# Redesigning a minibinder for an Exiguobacterium RDD protein

A lone tryptophan sits on a helix of the RDD domain-containing protein from Exiguobacterium, about one turn from an arginine. The site around it mixes hydrophobic side chains, glycines and charges, and our starting point against it is a helical minibinder of 92 residues. Every structure and outcome here is a computed prediction, untested at the bench.

The target, possibly one domain of the protein: MDGLLKRRIGAGVVDVLVQGIVSGVLEKTLLKRVKNKTVHALITEPAVNCFIETVQLSTGSGQTVGQRLFRIQVVSENGQPLAVKQIAKRIVYRETIAPIKTWKNRKVYLRDGSILPEDEFAGTRVIRKIN

The starting binder: SSPEEEEERESAEIVDAIATVLIAPADEPMAAVEEAAANGDDDEEELDRNLHLLKIYLRLLLFLAPYSDVPGLREYILEVASFILEAIARSS

In silico complex, binder last:
């Protein structure tokens, strides 16, 4: 399943760029009143990025910008719509523990790309979306 | 053409797009850093934009690091890392 992993990586690259653009705009307009720049960089920006992704995954087509571009989708293993708590758990795990676990177990996780450590943690899976 | 052939062609186009996205961002930040250094005098706002761009590329590098064994991506990951390290060294 080489194509799915590559699509997932590409979607992640696009999403990092989108989040960076949105964060830059917000810093100029809404967030320049934040006096503590250390708190802003360590707490506010990750929280904003988490909120943006949660909104993207819980509304509309249920895809981030990158996932729409690369025609993939996150789905719940239980067949129900993605819960907001499920999305938040996935994001937090992906930004903390998942990179280390993915690297340590790369022979397992990088074979097909449908389930990475954040998906195992949150009970999700990534699938190819056909139109 | 068959649906399977179309899917394979689309997959090849996706890999090419990933490589393009990785290369293009590295080129523009390097040019912007060189331009800022050349101007030199009251470019604090432009320097701040360039540092924000470098923060984005650092986050991108950290995102890609677990996938460095994926064939075809390692070269681009190392290129981005080299660019970031050189940009940091110049900015001190």
């Amino acid at each position: 399943m080489d194509g799915l992993l590559k699509r997932r990586i590409g979607a992640g690259v696009v999403d990092v760029l989108v989040q960076g653009i949105v964060s830059g705009v917000l810093e100029k307009t809404l967030l320049k009143r934040v006096k503590n720049k250390t708190v802003h960089a360590l707490i506010t920006e990750p929280a904003v990025n988490c909120f943006i992704e949660t909104v993207q995954l819980s509304t509309g087509s249920g895809q981030t910008v990158g996932q729409r571009l690369f025609r993939i989708q996150v789905v719940s293993e239980n067949g129900q719509p993605l819960a907001v708590k499920q999305i938040a758990k996935r994001i937090v795990y992906r930004e903390t523990i998942a990179p280390i676990k993915t690297w340590k177990n790369r022979k397992v996780y990088l074979r097909d790309g449908s389930i990475l450590p954040e998906d195992e943690f949150a009970g999700t899976r990534v699938i190819r979306k056909i139109n | 053409s068959s649906p399977e052939e179309e899917e394979e062609r689309e997959s090849a186009e996706i890999v090419d797009a990933i490589a393009t996205v990785l290369i293009a961002p590295a080129d523009e930040p390097m040019a912007a850093v060189e331009e800022a250094a050349a101007n030199g005098d009251d470019d604090e706002e432009e320097l701040d934009r360039n540092l924000h761009l470098l923060k984005i590329y650092l986050r991108l590098l950290l995102f890609l690091a677990p996938y460095s064994d994926v064939p075809g991506l390692r070269e681009y990951i190392l290129e981005v890392a080299s660019f970031i390290l050189e940009a940091i060294a110049r900015s001190s």

The binder's second helix lays L60, F63 and Y67 along target I9, V13 and V16, while its K55 and R59 pair with target E45 and E95. Each design changes the template, meaning the best binder so far.

## Design 1: K55S, R59Y, L60G

Swapped into the template, K to S at position 55, R to Y at 59 and L to G at 60 severely impair predicted binding. No reliable complex emerges. The original side chains supply salt bridges to target E45 and E95 and packing against V13 and V16, so stripping them together probably costs the second helix much of its grip.

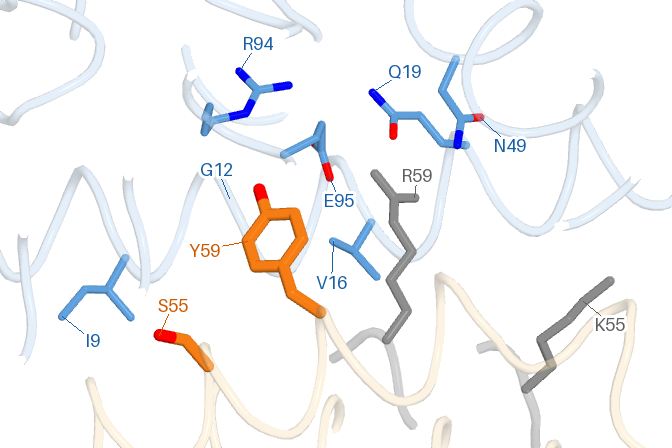
R59Y and K55S near target V16, Q19 and E95, with old side chains gray, new ones orange and target residues blue. In every panel, a dashed line is a polar contact in that particular model; only those that persist from model to model count as bonds in the text.

## Design 2: A65L

After A to L at position 65, predicted affinity is about the same. In this pose, either side chain only grazes target W103 from the second helix, so the extra bulk finds little to cover. The template stays.

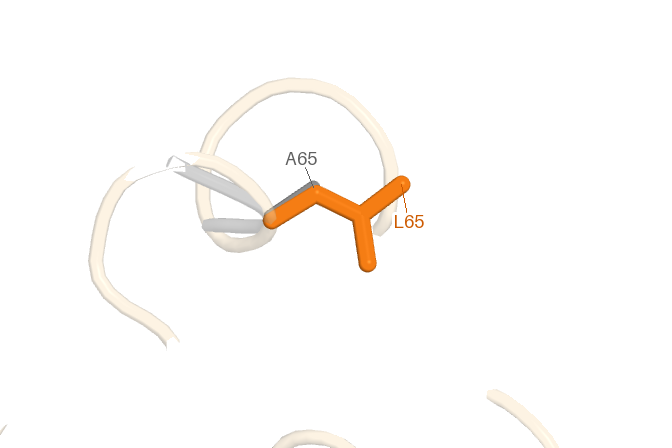
A65L, with no target residue near enough to draw.

## Design 3: V15A, I56T, F63P

Modelled affinity following V to A at position 15, I to T at 56 and F to P at 63 decreases sharply, and the binder cannot be placed with confidence. In the template, V15 meets target K6, I56 meets target G20, and F63 covers target I9, G12 and V13. A helix-disrupting proline is a plausible culprit, though it is not tested alone.

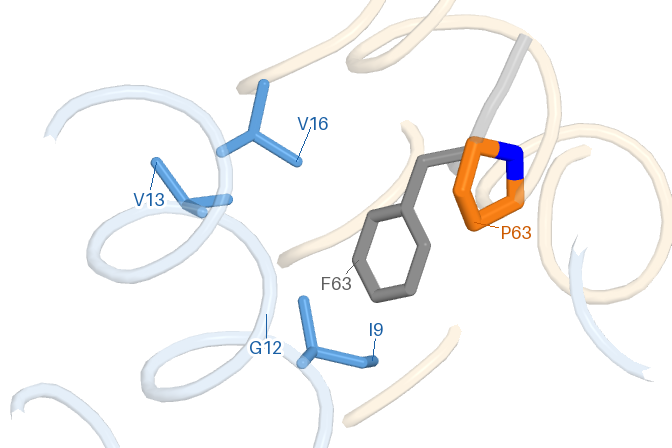
F63P beside target I9, G12, V13 and V16.

## Design 4: S68D

Changing S to D at position 68 boosts predicted binding. The loop serine only brushes target W103, whereas the aspartate makes a backbone hydrogen bond to target R106, whose positive charge may also suit an acidic neighbour.

The whole binder shifts, bringing its E44 and D48 into salt bridges with target K37 while giving up packing on target G10, W103 and L116. The gain may therefore arise away from the loop. This becomes the template.

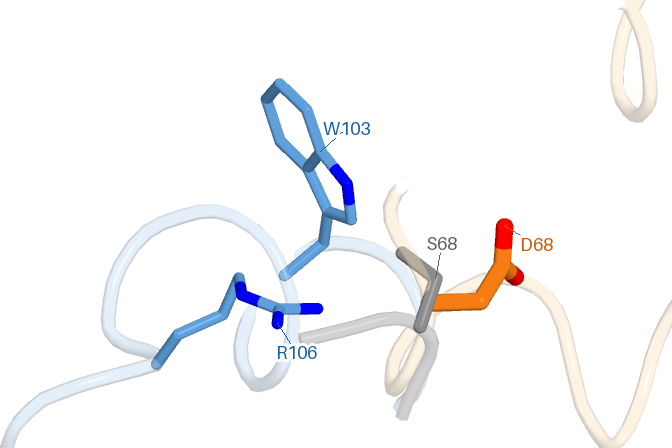
S68D beside target W103 and R106.

## Design 5: E7M, E8D, D68P

After E to M at position 7, E to D at 8 and D to P at 68, expected affinity is essentially unchanged. Binder residue 7 moves from target M1 to R7, F70 and R71, and residue 8 trades glancing contacts for salt bridges with target R7 and R128. Proline keeps the backbone bond to target R106, so that bond needs no acidic side chain. None of the changes is kept.

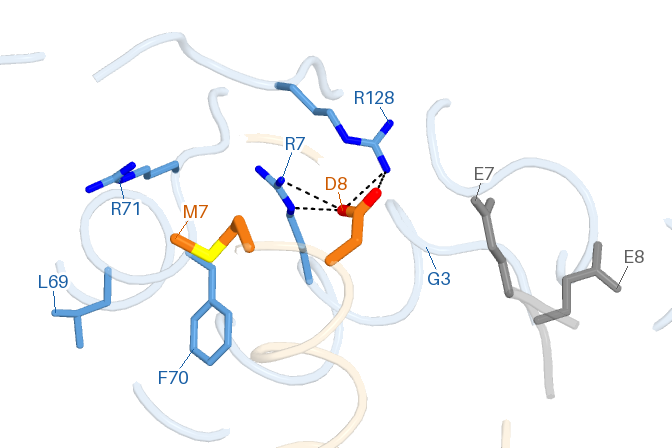
E7M and E8D near target R7, F70, R71 and R128, with the old binder laid onto the new pose.

## Design 6: E8I, V70N, S92N

Predicted affinity following E to I at position 8, V to N at 70 and S to N at 92 increases. Where glutamate hardly reaches target R106, K107 and L110, isoleucine settles against them from the first helix, plausibly suiting the leucine and the carbon stems of the basic residues.

Loop residue 70 has no lasting target contact either way, and the binder's terminal N92 just skims target N36, K37 and T38. I8 looks the likeliest contributor, but all three enter the template together.

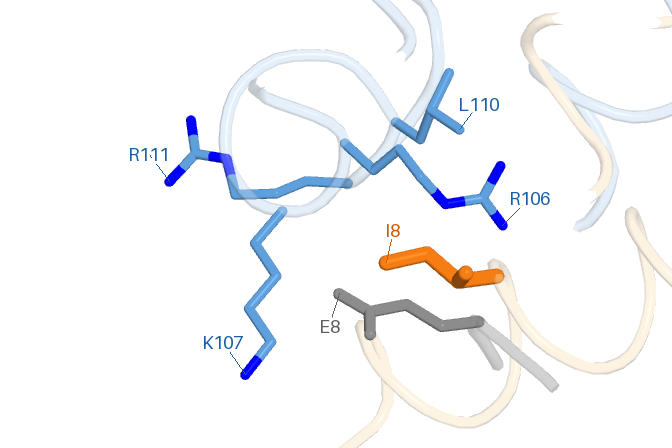
E8I among target R106, K107, L110 and R111.

## Design 7: K55R, I56T

Introducing K to R at position 55 and I to T at 56 does not appreciably alter modelled binding. Arginine preserves the salt bridge to target E45 and reaches A41. The smaller threonine draws back from target G20, which binder H52 now rests against, perhaps compensating. The template stays.

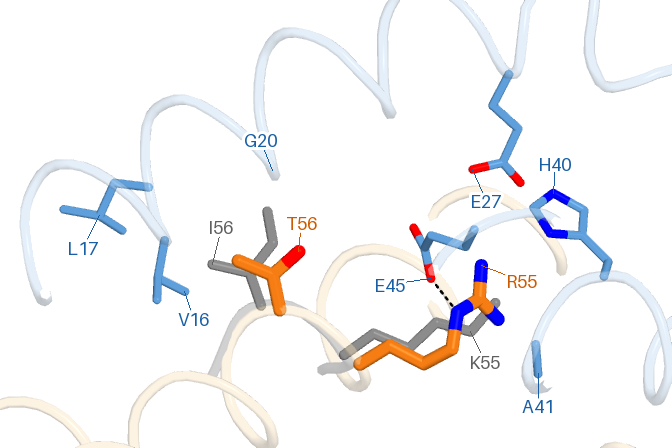
K55R and I56T near target G20, A41 and E45.

## Design 8: I8F, E10K, L64H, Y67F

After I to F at position 8, E to K at 10, L to H at 64 and Y to F at 67, predicted affinity is far lower, with no dependable pose. Binder E10 pairs with target K6 in the template, so a lysine there could repel. The other changes alter side chains near target L5, I9 and L110, and the blame cannot be divided.

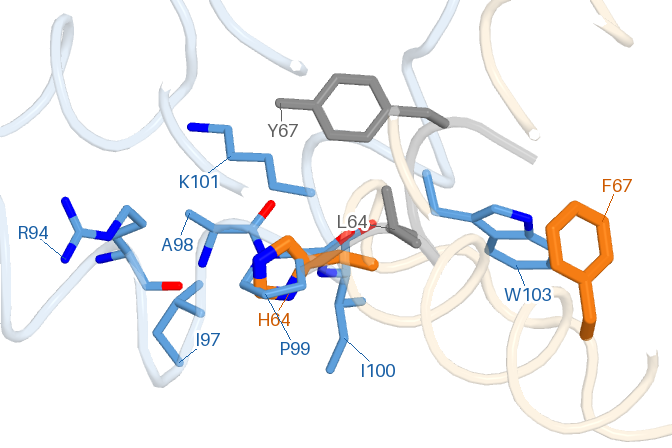
Y67F and L64H laid onto the earlier pose, with target R94, P99, I100 and W103.

## Design 9: K55R

Computed affinity following K to R at position 55 alone is roughly maintained. Arginine keeps lysine's salt bridge to target E45, adding packing on target A41 and a hydrogen bond to H40. Positive charge seems to be the useful feature, and either residue provides it. The template keeps lysine.

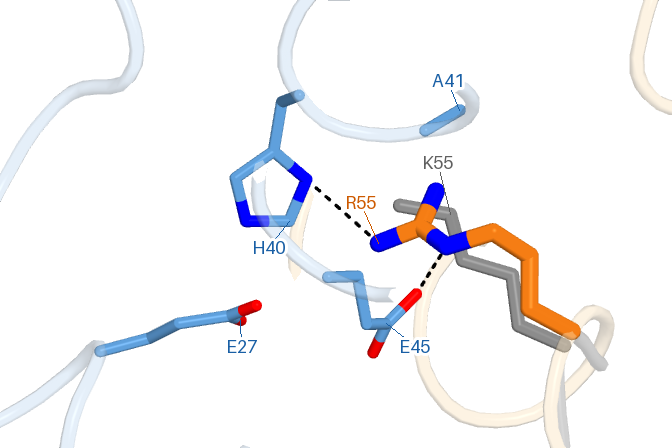
K55R with target E27, H40, A41 and E45.

## Design 10: E7K, E10L, E44I, F63Y

Together, E to K at position 7, E to L at 10, E to I at 44 and F to Y at 63 greatly weaken predicted binding. The glutamates touch target L5 and pair with target K6 and K37, while their replacements hold no stable contact. Tyrosine retains the ring's packing and adds a hydrogen bond to the backbone of target R8, so the lost charge pairs are the likelier cause.

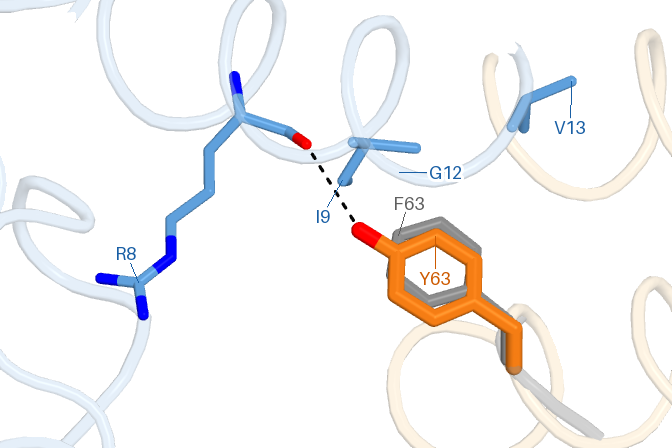
F63Y against target R8, I9, G12 and V13.

## Design 11: I8Y, P66Y

After I to Y at position 8 and P to Y at 66, modelled affinity is lower. Binder Y66 keeps proline's packing on target P99 and T102 and extends to A98, L116 and E118. However, its backbone bond to target R106 disappears, residue 8 leaves target K107, and binder R59 loses its bridge to target E95. Those losses may outweigh the wider footprint.

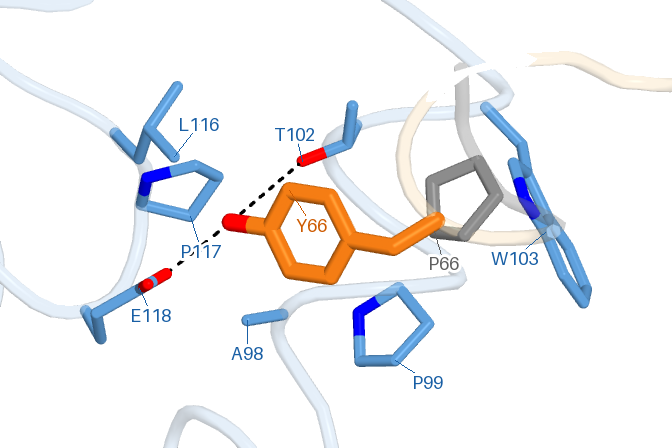
P66Y near target P99, T102, L116 and E118.

## Design 12: L60Y

Predicted affinity following L to Y at position 60 falls steeply. Tyrosine still lies on target V13 and V16 and adds L17, while binder E10 loses packing on target K6. The contacts hardly explain so large a drop, though a bulky ring with a polar tip may fit this aliphatic patch poorly.

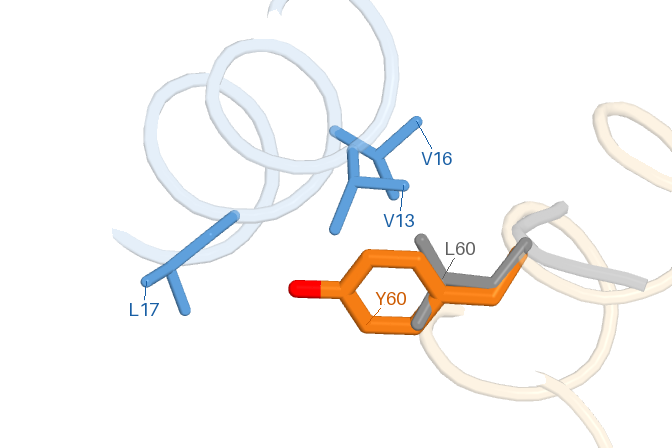
L60Y against target V13, V16 and L17.

## Design 13: S11Y, H52S, Y67D

Placed in the template, S to Y at position 11, H to S at 52 and Y to D at 67 strongly impair computed binding, leaving no trustworthy pose. Originally, binder S11 touches target L5, H52 lies over target S23 and G24, and Y67 nestles among target L5, I9 and L110. Putting a charge into that last, greasy cluster is probably costly.

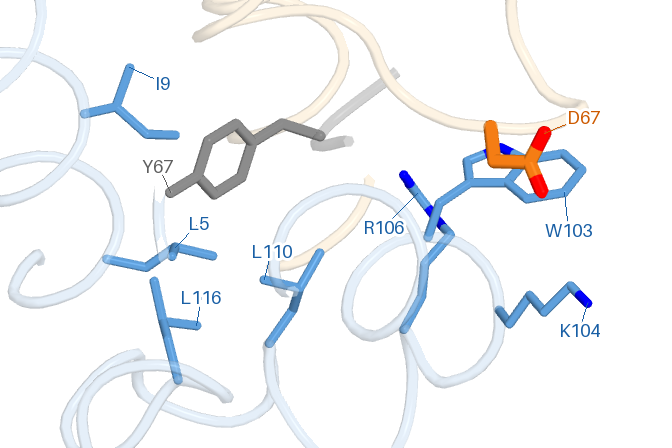
Y67D laid onto the earlier pose, near target L5, I9, R106 and L110.

## Design 14: L60K, L62S, F63H, D68S

After L to K at position 60, L to S at 62, F to H at 63 and D to S at 68, expected affinity is much lower. Residue 60 loses target V13, and residue 63 exchanges packing on target I9 for a hydrogen bond to its backbone. Positions 62 and 68 make little or no contact either way. A lysine facing the target's valines is a reasonable suspect.

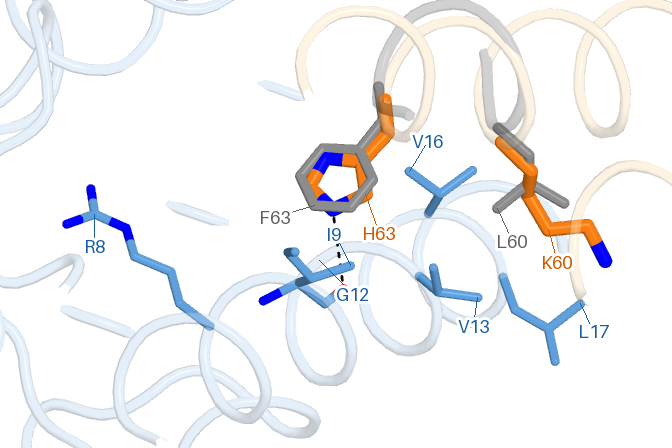
F63H and L60K near target I9, G12, V13 and V16.

## Design 15: K55R, F63R, R74L, I88A

Predicted affinity following K to R at position 55, F to R at 63, R to L at 74 and I to A at 88 increases. Binder R63 gives up phenylalanine's packing on target I9, G12 and V13, lying along V16 and R94 to pair with target E53 and E95. Those acids presumably offset the nearby positive charge of R94.

On the third helix, L74 rests on target W103, which arginine only skims, and A88 retains contact with target K37. Binder R55 bridges target E27 as well as E45, but its neutral showing alone suggests the other changes matter. All four join the template.

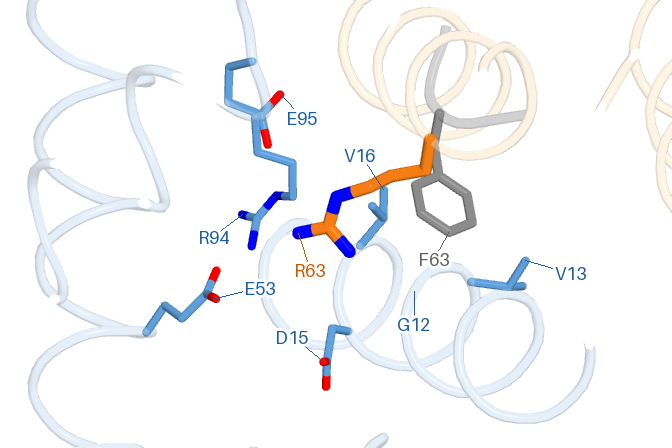
F63R among target V16, E53, R94 and E95.

## Design 16: A65L, D68S

Changing A to L at position 65 and D to S at 68 strengthens predicted binding. Alanine scarcely reaches target W103, but leucine covers P99, I100 and W103, and binder L74 now meets I100 too. Serine preserves the loop's backbone bonds to target W103 and R106.

The same leucine makes no real difference in design 2, so its value may depend on the shifted pose or on L74. Both changes are carried forward.

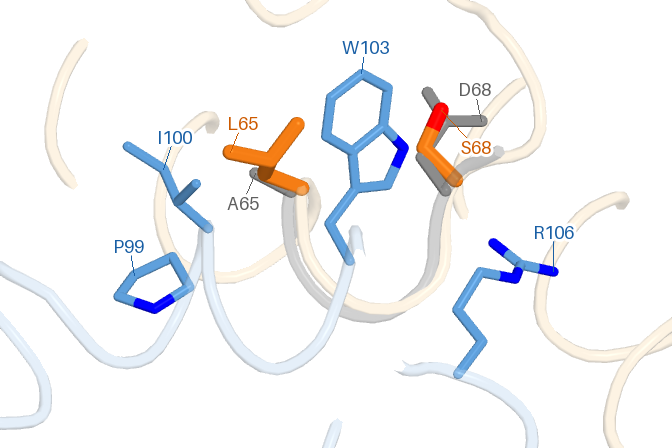
D68S and A65L with target P99, I100, W103 and R106.

## Design 17: I56T

After I to T at position 56, modelled affinity is about the same. As in design 7, threonine loosens contact with target G20 and binder H52 closes in on it, suggesting that isoleucine's bulk is dispensable. The template stays.

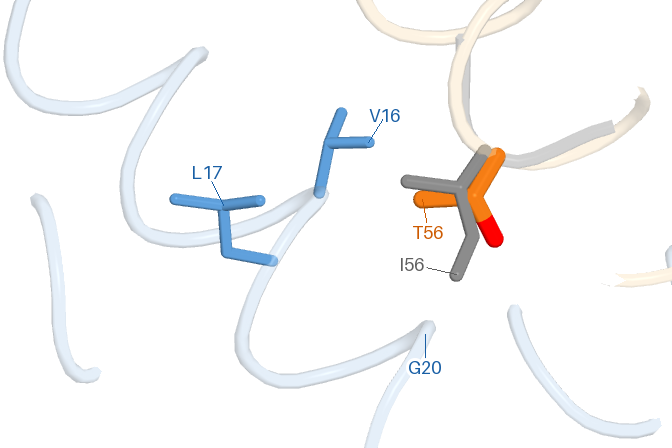
I56T near target V16, L17 and G20.

## Design 18: S11A, V15A

Computed affinity following S to A at position 11 and V to A at 15 holds roughly steady. Binder A11 gains packing on target L5, A15 retreats from target I9, and binder E7 lets go of target K6. These first-helix trades may cancel, and neither change is kept.

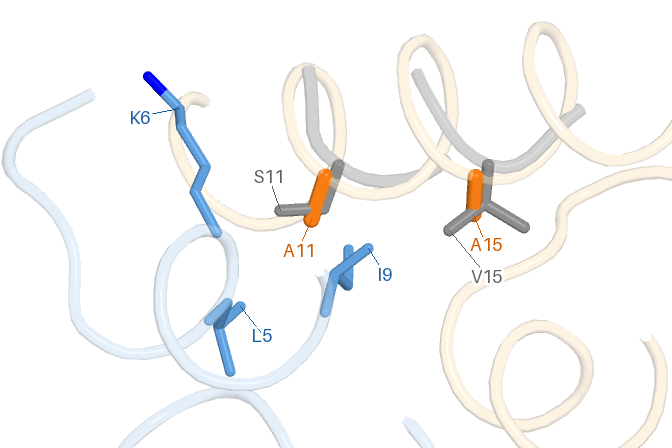
S11A and V15A beside target L5, K6 and I9.

## Design 19: S11A, E46A, L62R

Swapping in S to A at position 11, E to A at 46 and L to R at 62 leaves predicted binding much as it is. Binder A11 again meets target L5 as E7 releases target K6, and position 46 stays off the interface. Residue 62 exchanges packing on target P99 for a salt bridge to target E95, apparently an even trade. The template stays.

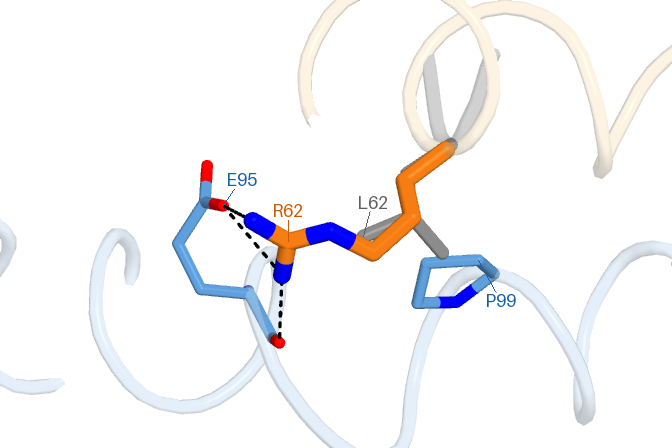
L62R near target E95 and P99.

## What this target wants from a binder

Design 16 is the best overall, with a confidently modelled interface and far better predicted binding than the start. It carries I8, R55, R63, L65, N70, L74, A88 and N92, with position 68 back at serine.

Its sequence: SSPEEEEIRESAEIVDAIATVLIAPADEPMAAVEEAAANGDDDEEELDRNLHLLRIYLRLLLRLLPYSDNPGLLEYILEVASFILEAAARSN

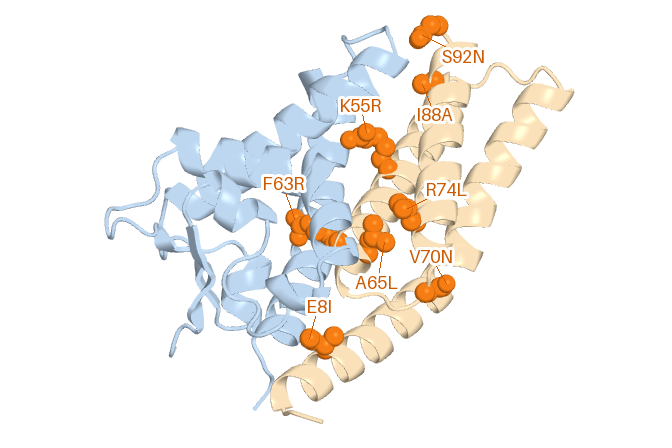
The final complex, with the target pale blue, the binder pale orange and side chains that differ from the start as orange spheres.

The predictions favor a second helix that matches both the target's hydrophobic patches and its acids. That means leucine at binder position 60 against target V13 and V16, and tyrosine at 67 among target L5, I9 and L110. Lysine or arginine at 55 suits target E45, while arginines at 59 and 63 reach target E95.

Around that core, they favor leucines at 65 and 74 on target I100 and W103, isoleucine at 8 on target L110, and a loop backbone that bonds to target R106. Acids at 10, 44 and 48 complement target K6 and K37. Most of these preferences rest on contacts and grouped changes, so individual credit is uncertain.

Positions 56 and 62 appear tolerant. The clearest thing to avoid is tyrosine at 60. The predictions also disfavor combinations that put glycine or lysine there, proline at 63, tyrosines at 8 and 66 or aspartate at 67, or that remove the acids facing the target's lysines.